# Side-chain swaps in a minibinder for a GIY-YIG domain protein

The starting design is an 83-residue minibinder, modelled with its second helix lying across strands and helices of the target, a GIY-YIG catalytic domain protein from Olsenella. All structures and effects on binding here are a prediction model's informed guesses, not measurements.

Target: MDEGAGHYYVYVMTCADGSLYSGMTTDAVRRVREHLSRGTRSARYTRSHPVTGVAALWEAPDRSSASRLEWRLHHMTRSQKDRLVAHPRDAGHEFVAYDEAVRMAIWNSARTS

Starting design: MSLREEVEELLEVYAEALASGSISFSAAINLLRQTAEAVGLEGADEFAEVFRERIKDSYKNLSAEELKEEGLALAEEFLRRQQ

Structure prediction before any mutation:
């Protein structure tokens, strides 16, 4: 995870069965491609639960902040996670929550070819 | 959709996000680089770096349309290299 200086992203993916999968990355397009491929670089969960979109995406100021938000997401109930996804600014002032246009650009770019 | 059209759509998204302040400057450049590479723009790293240099001092004073047009003018140079 700690491969480059710069940007840390935290994400919530929607899956075909209606479930949500959360994670963090330094390269949003690459990570979406990995999940879409369902190969060895994807998460075990998304291998059996195909991803269908990016429900939320945050830019974190550093790796520690990204890790803490990811931890929070993993420990939320589904209801809590739904509320955060619907109101992504509630993640905290240090995070920048990306709107649908940015999330769709990443999603569509990962699916190109 | 042609590569040109895909790059234009990416620039439109990031230009609007920059103009509205809904994305940081460096994140916009980084995501533009990642998405431009993904859709097949050769030289996406150089494209993003040249674009960053051209607008770093002016982007806060440019409209989304002006930012998009700056990016498209630059993108045409890279698209021509791929012929």
């Amino acid at each position: 995870m700690d491969e480059g200086a710069g940007h840390y992203y935290v994400y919530v993916m929607t899956c075909a069965d209606g479930s949500l999968y959360s994670g963090m990355t330094t390269d949003a397009v690459r990570r979406v491609r990995e999940h879409l491929s369902r190969g060895t670089r994807s998460a075990r969960y998304t291998r059996s639960h195909p991803v269908t979109g990016v429900a939320a995406l945050w830019e974190a100021p550093d790796r520690s902040s990204a890790s803490r938000l990811e931890w929070r997401l993993h420990h939320m109930t589904r209801s809590q996670k739904d509320r955060l996804v619907a109101h992504p600014r509630d993640a905290g002032h240090e995070f920048v929550a990306y709107d649908e246009a940015v999330r769709m650009a990443i999603w569509n770019s990962a699916r190109t070819s | 959709m042609s590569l040109r059209e895909e790059v234009e759509e990416l620039l439109e998204v990031y230009a609007e996000a920059l103009a509205s302040g809904s994305i940081s400057f460096s994140a916009a450049i980084n995501l533009l680089r990642q998405t431009a590479e993904a859709v097949g723009l050769e030289g996406a790293d150089e494209f993003a770096e040249v674009f960053r240099e051209r607008i770093k001092d002016s982007y806060k004073n440019l409209s989304a349309e002006e930012l998009k047009e700056e990016g498209l003018a630059l993108a045409e140079e890279f698209l021509r290299r791929q012929q």

Along its second helix, the binder meets the target's His7 and Tyr9 at one end and Arg33 and Ser109 at the other. The preceding loop reaches the target's Glu59 and Tyr98, while the first helix touches Ala101, Val102, Ala105 and Thr112. Each step makes one swap in the binder and compares the result with the running best, initially this design.

## 1. Gln34Ile

Should the Gln34Ile variant be expected to bind worse than the running best?

Prediction: Yes, far worse. Gln34, in the second helix, lies against the target's Asp27 and Val29 and hydrogen-bonds to the backbone of Ala28. With isoleucine, the model finds no reliable placement for the binder. A branched hydrocarbon probably suits this polar spot poorly, and the swap is dropped.

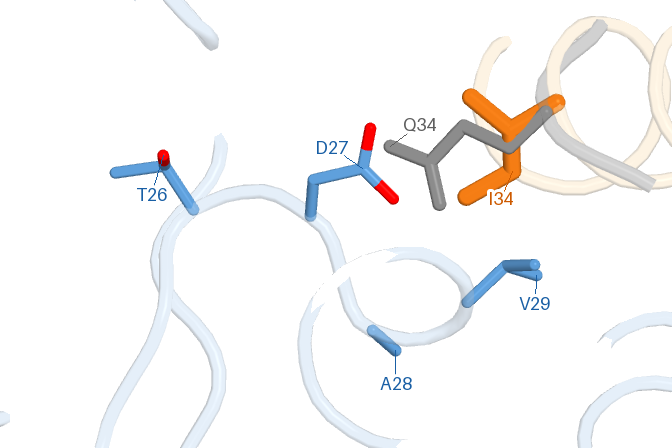
Gln34Ile beside the target's Thr26, Asp27, Ala28 and Val29, with the old side chain gray, the new one orange and target residues blue. Here and below, any dashes link polar atoms that lie close in one sampled model; the discussion ignores those that don't recur across predictions.

## 2. Ile23Met

Does Ile23Met reduce the binder's predicted affinity?

Prediction: No, it raises it. Isoleucine in this loop rests on the target's Tyr98, whereas methionine reaches Val102 as well. The longer, flexible side chain seems to cover this hydrophobic patch better, even though the binder's Gln34 loses its hydrogen bond to Ala28. Met23 is carried forward.

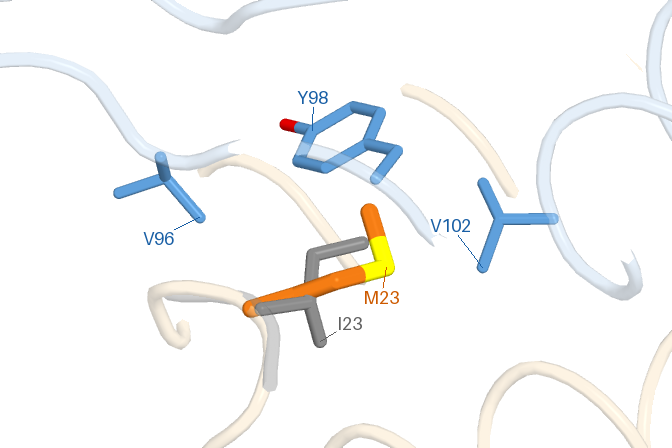
Ile23Met with the target's Val96, Tyr98 and Val102.

## 3. Ser26Arg

Is Ser26Arg predicted to weaken or strengthen the association?

Prediction: It weakens it. In the running best, Ser26 of the second helix only grazes the target's His7. Arginine brushes Asp2, Ala5, Gly6 and His7 without settling on any, so its extra length appears to bring no firm contact here. Serine stays.

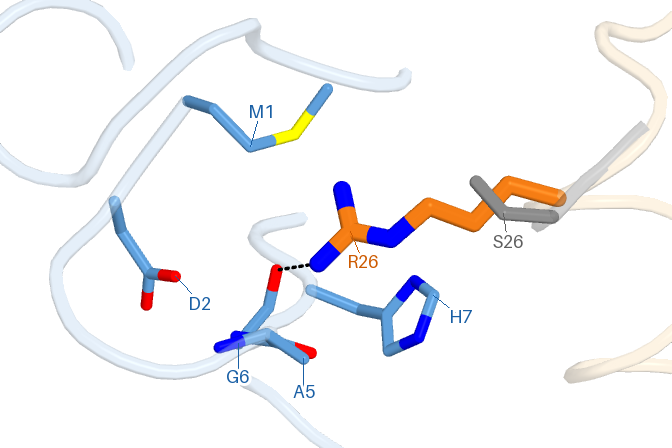
Ser26Arg with the target's Met1, Asp2, Ala5, Gly6 and His7.

## 4. Ala38Gly

With Ala38Gly, would the modelled complex be more or less stable?

Prediction: Less stable. Glycine keeps Ala38's backbone hydrogen bond to the target's Arg33 but lacks the methyl group that sat against Ser109. That loss, and glycine's poor fit to helices, probably outweigh the hydrogen bonds gained by the binder's Gln34 and Thr35. Alanine is retained.

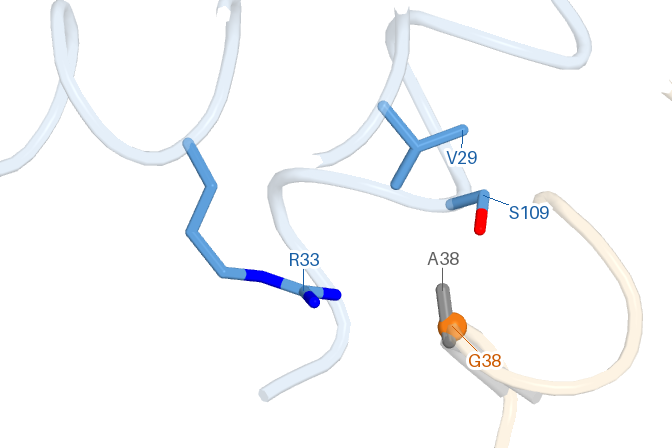
Ala38Gly with the target's Val29, Arg33 and Ser109.

## 5. Thr35Asn

Where is Thr35Asn predicted to stand relative to the running best?

Prediction: Behind it. Thr35, in the second helix, nestles against the target's Ile106 and Ser109. Asparagine stays on Ser109 and hydrogen-bonds to it but leaves Ile106, while the binder's Gln34 gains bonds to the Thr26 and Ala28 backbones. The larger amide may fit awkwardly despite these additions, and it is not kept.

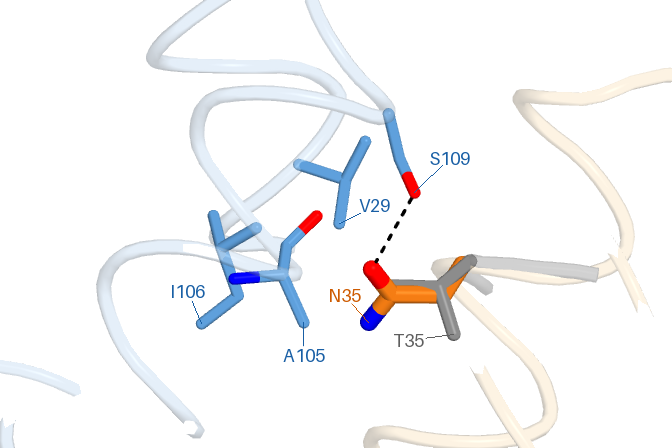
Thr35Asn with the target's Val29, Ala105, Ile106 and Ser109.

## 6. Ser22Lys

Is the Ser22Lys variant expected to bind more tightly or more loosely?

Prediction: More tightly. Serine in this loop skims the target's Val96, and lysine skims Tyr98 too. The binder's Gln34 also recovers its hydrogen bond to Ala28. These small changes explain little, though a positive charge may suit the neighbourhood of the target's Asp99. Lys22 joins Met23 in the running best.

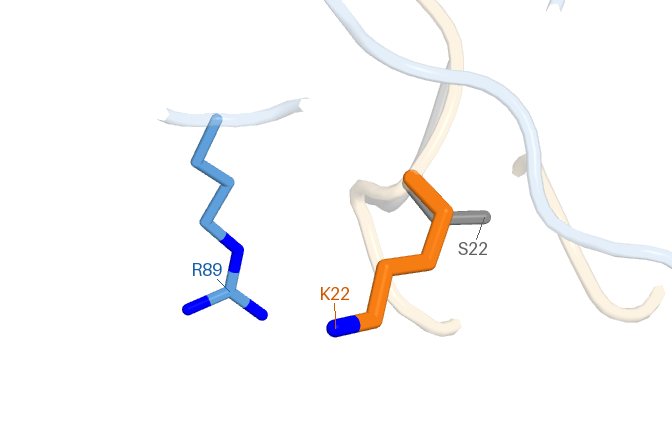
Ser22Lys with the target's Arg89.

## 7. Leu31Lys

Should Leu31Lys be expected to bind worse than the running best?

Prediction: Yes, much worse. Leu31 projects from the second helix into a hydrophobic cluster formed by the target's Tyr9, Tyr98 and Ile106. With lysine, no dependable binding arrangement emerges, plausibly because burying a charge there is costly. Leucine stays.

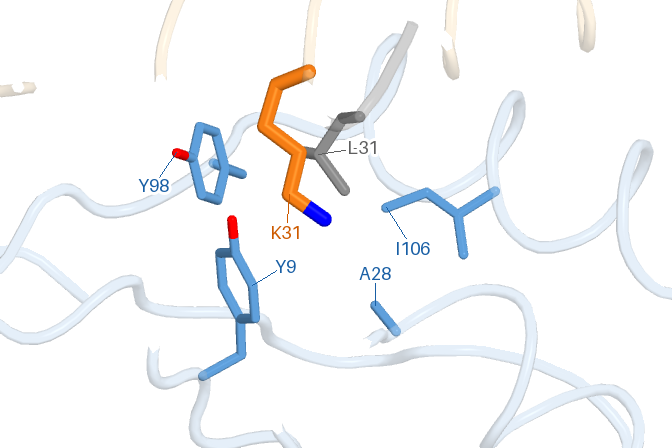
Leu31Lys with the target's Tyr9, Ala28, Tyr98 and Ile106.

## 8. Leu31Arg

Does Leu31Arg lower the computed affinity?

Prediction: Yes, sharply. Leucine's fit against the target's Tyr9, Tyr98 and Ile106 again gives way to an uncertain complex. Arginine can stack on aromatic rings, but its bulk and charge seem ill matched to this site. The swap is discarded.

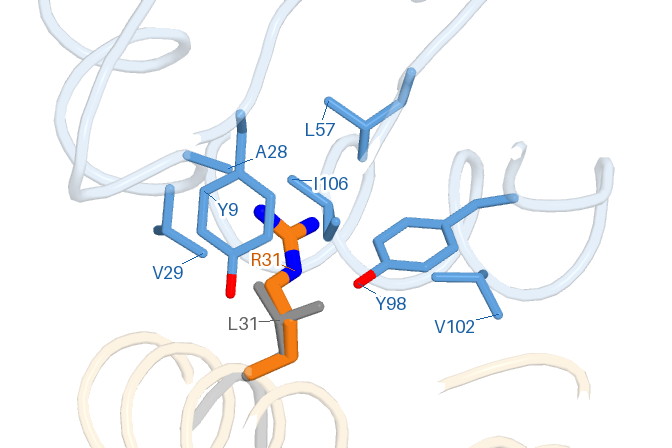
Leu31Arg, laid onto the earlier design's pose, with the target's Tyr9, Ala28, Val29, Leu57, Tyr98, Val102 and Ile106.

## 9. Thr35His

Does Thr35His weaken or strengthen the modelled association?

Prediction: It weakens it greatly. Where threonine fitted against the target's Ile106 and Ser109, histidine leaves the model unsure how the binder sits. Together with the asparagine result, this suggests limited room against the target's helix. Threonine remains.

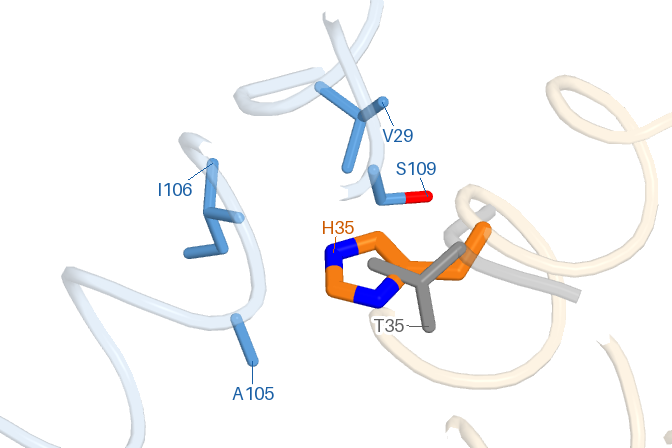
Thr35His with the target's Val29, Ala105, Ile106 and Ser109.

## 10. Asn30Met

If Asn30Met went into the binder, would the predicted complex be more or less stable?

Prediction: Less stable. Asn30, in the second helix, leans on the target's His7 and hydrogen-bonds to Tyr9. Methionine keeps only the His7 contact, and the binder's Gln34 loses its bond to Ala28. The position apparently benefits from a polar partner for Tyr9, and the swap is dropped.

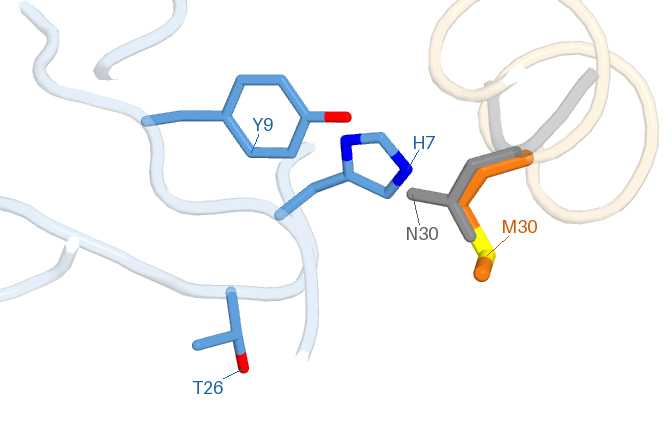
Asn30Met with the target's His7, Tyr9 and Thr26.

## 11. Lys22Glu

Where does Lys22Glu stand against the running best in predicted binding?

Prediction: Far behind. Like lysine, glutamate makes only glancing contact with the target's Val96 and Tyr98, adding Ala97, but the binder's Leu31 comes away from Tyr98. Repulsion from the target's Asp99 is a possible cause, consistent with lysine's advantage over serine. Lysine is kept.

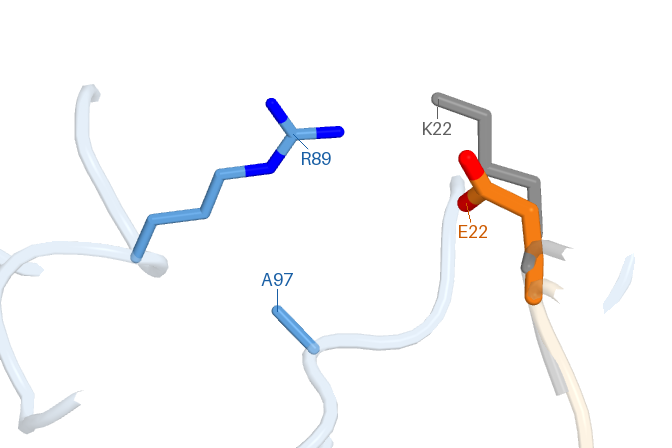
Lys22Glu with the target's Arg89 and Ala97.

## 12. Leu31Val

Should the Leu31Val variant bind more tightly or more loosely, according to the model?

Prediction: Far more loosely. Valine still touches the target's Tyr9 and Ile106 but falls short of Tyr98, and the binder's Gln34 loses its hydrogen bond to Ala28. Being hydrophobic seems insufficient here without leucine's reach and shape. Leu31 stays.

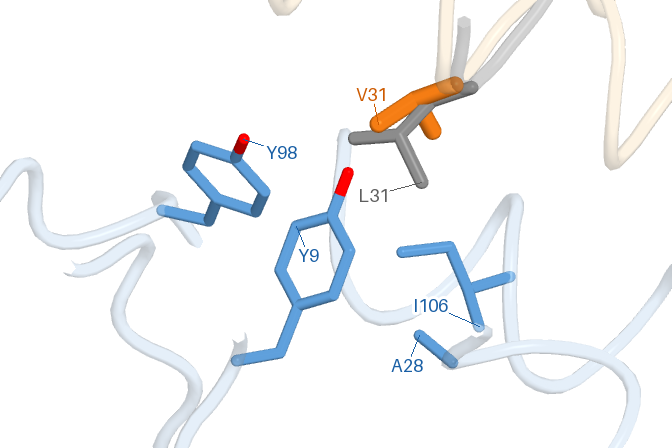
Leu31Val with the target's Tyr9, Ala28, Tyr98 and Ile106.

## 13. Tyr14His

Is Tyr14His predicted to bind worse than the running best?

Prediction: Yes, by a wide margin. Tyr14, in the first helix, has only faint contact with the target's Ala105 and Ile106, yet with histidine no convincing complex is found. Those contacts do not explain so large an effect, though tyrosine may help hold the binder's own helices in place. It is retained.

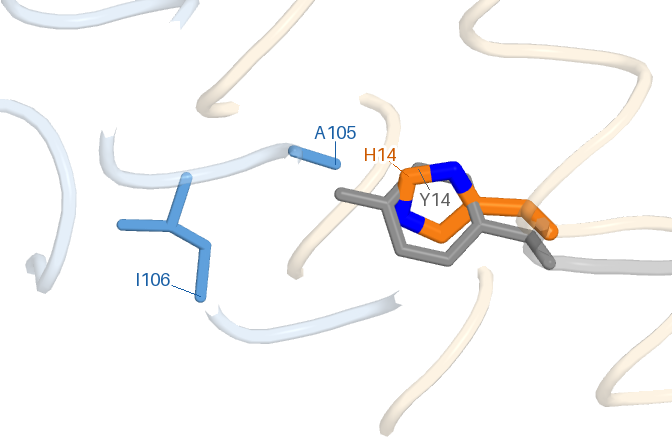
Tyr14His with the target's Ala105 and Ile106.

## 14. Asn30Asp

Does Asn30Asp reduce the expected affinity?

Prediction: No, it raises it greatly. Aspartate preserves asparagine's contact with the target's His7 and its hydrogen bond to Tyr9, while the binder's Gln34 gains a bond to the Val29 backbone. A similarly sized carboxylate may accept the tyrosine's hydrogen bond more strongly and suit the neighbouring histidine. Asp30 is carried forward with Lys22 and Met23.

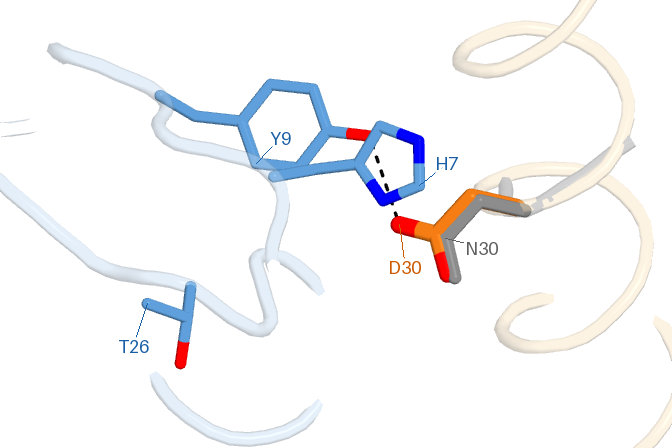
Asn30Asp with the target's His7, Tyr9 and Thr26.

## 15. Ser26Arg

In the present running best, does Ser26Arg weaken or strengthen the predicted association?

Prediction: It does neither. Ser26 now hydrogen-bonds to the target's His7 through both backbone and side chain. Arginine trades these bonds for contact with Gly4 and His7 and a bond to the Gly6 backbone, apparently an even exchange. Its cost in step 3 suggests that the effect depends on the rest of the binder. Serine stays.

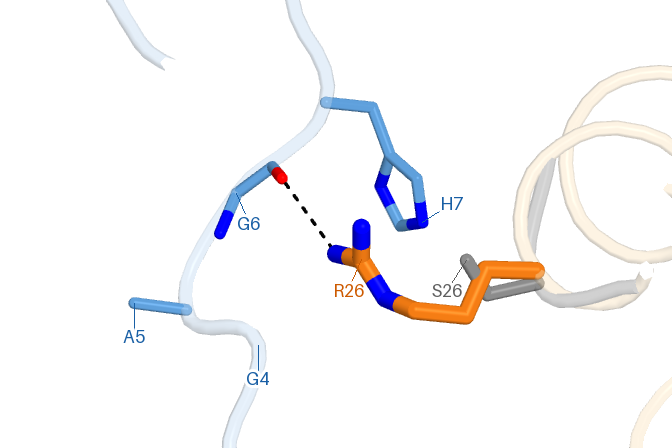
Ser26Arg with the target's Gly4, Ala5, Gly6 and His7.

## 16. Asp30Lys

Would Asp30Lys make the computed complex more or less stable?

Prediction: Much less stable. Lysine rests on the target's Tyr9 but gives up aspartate's hydrogen bond to it and the contact with His7. The binder also loses Ser26's backbone bond to His7, Ala27's contact with Glu59 and Gln34's with Asp27. A long, positive side chain seems to unsettle a site suited to a short hydrogen-bond acceptor. Aspartate remains.

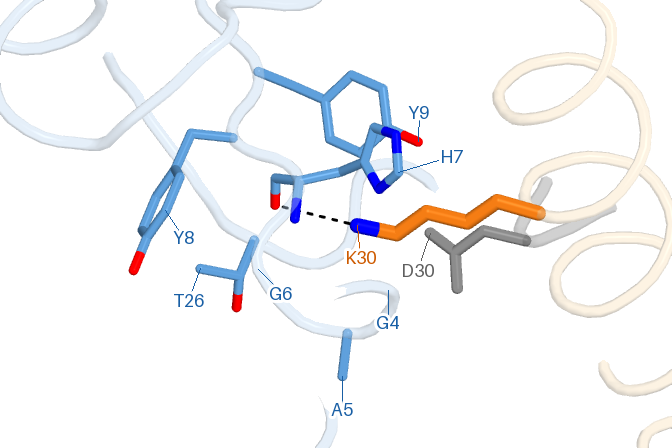
Asp30Lys with the target's Gly4, Ala5, Gly6, His7, Tyr8, Tyr9 and Thr26.

## 17. Thr35Ser

Where is Thr35Ser expected to stand relative to the running best?

Prediction: About level. Serine gives up threonine's close fit against the target's Ile106 and Ser109 and only brushes Val29 and Ser109. That packing therefore seems dispensable here, and the trouble with asparagine and histidine more likely came from their size. With nothing gained, threonine stays.

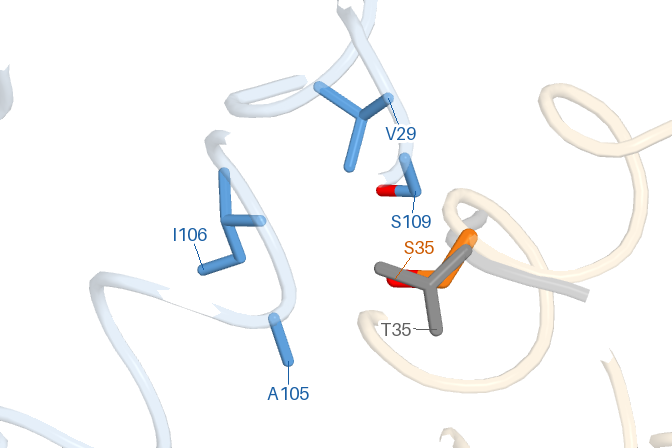
Thr35Ser with the target's Val29, Ala105, Ile106 and Ser109.

## 18. Asn61Gly

Is the Asn61Gly variant predicted to bind more tightly or more loosely?

Prediction: Neither; it binds about as well. In this binder loop, neither asparagine nor glycine keeps up any contact with the target, which probably explains the indifference. The swap is not adopted.

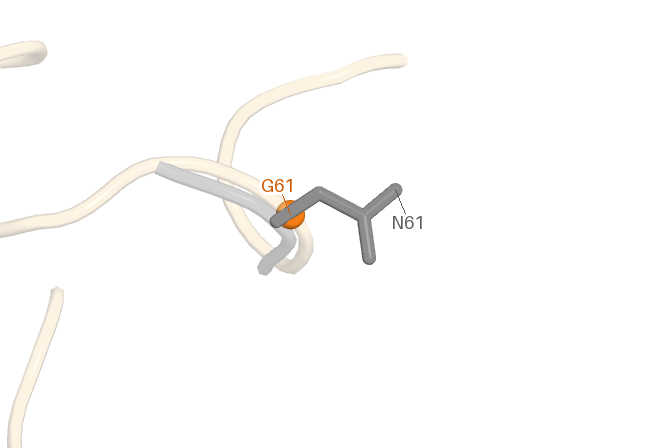
Asn61Gly, with no target residue close enough to be drawn.

## The final design

The best design overall comes from step 14 and carries Ser22Lys, Ile23Met and Asn30Asp. It is predicted to bind far better than the starting design, and its interface is modelled with confidence. In this model, the binder's Lys22 forms a salt bridge with the target's Asp99, supporting a role for charge at that position.

Final design: MSLREEVEELLEVYAEALASGKMSFSAAIDLLRQTAEAVGLEGADEFAEVFRERIKDSYKNLSAEELKEEGLALAEEFLRRQQ

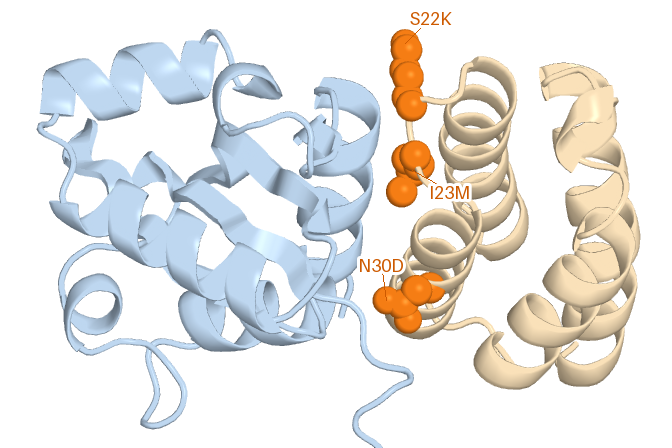
The whole final complex, with the target pale blue, the binder pale orange and the side chains that differ from the start as orange spheres.

## What this target wants from a binder

The predictions favor a hydrophobic centre, with the binder's Leu31 spanning the target's Tyr9, Tyr98 and Ile106, and a long, flexible Met23 covering Tyr98 and Val102. Around it they favor specific polar partners: Asp30 for the target's Tyr9 and His7, Lys22 for Asp99, and Gln34 for the backbone of Ala28 and Val29.

Near the target's Ser109, they favor threonine or serine at binder position 35 and alanine at 38. The binder's Tyr14 is worth keeping despite its slight contact, and arginine offers no advantage over Ser26. Its Val13, Ser24, Ala27 and Val39 also line the interface but were not varied.

The predictions argue against a positive charge or a shorter side chain at binder position 31, methionine or lysine at 30, a negative charge at 22, isoleucine at 34, extra bulk at 35, glycine at 38 and histidine at 14.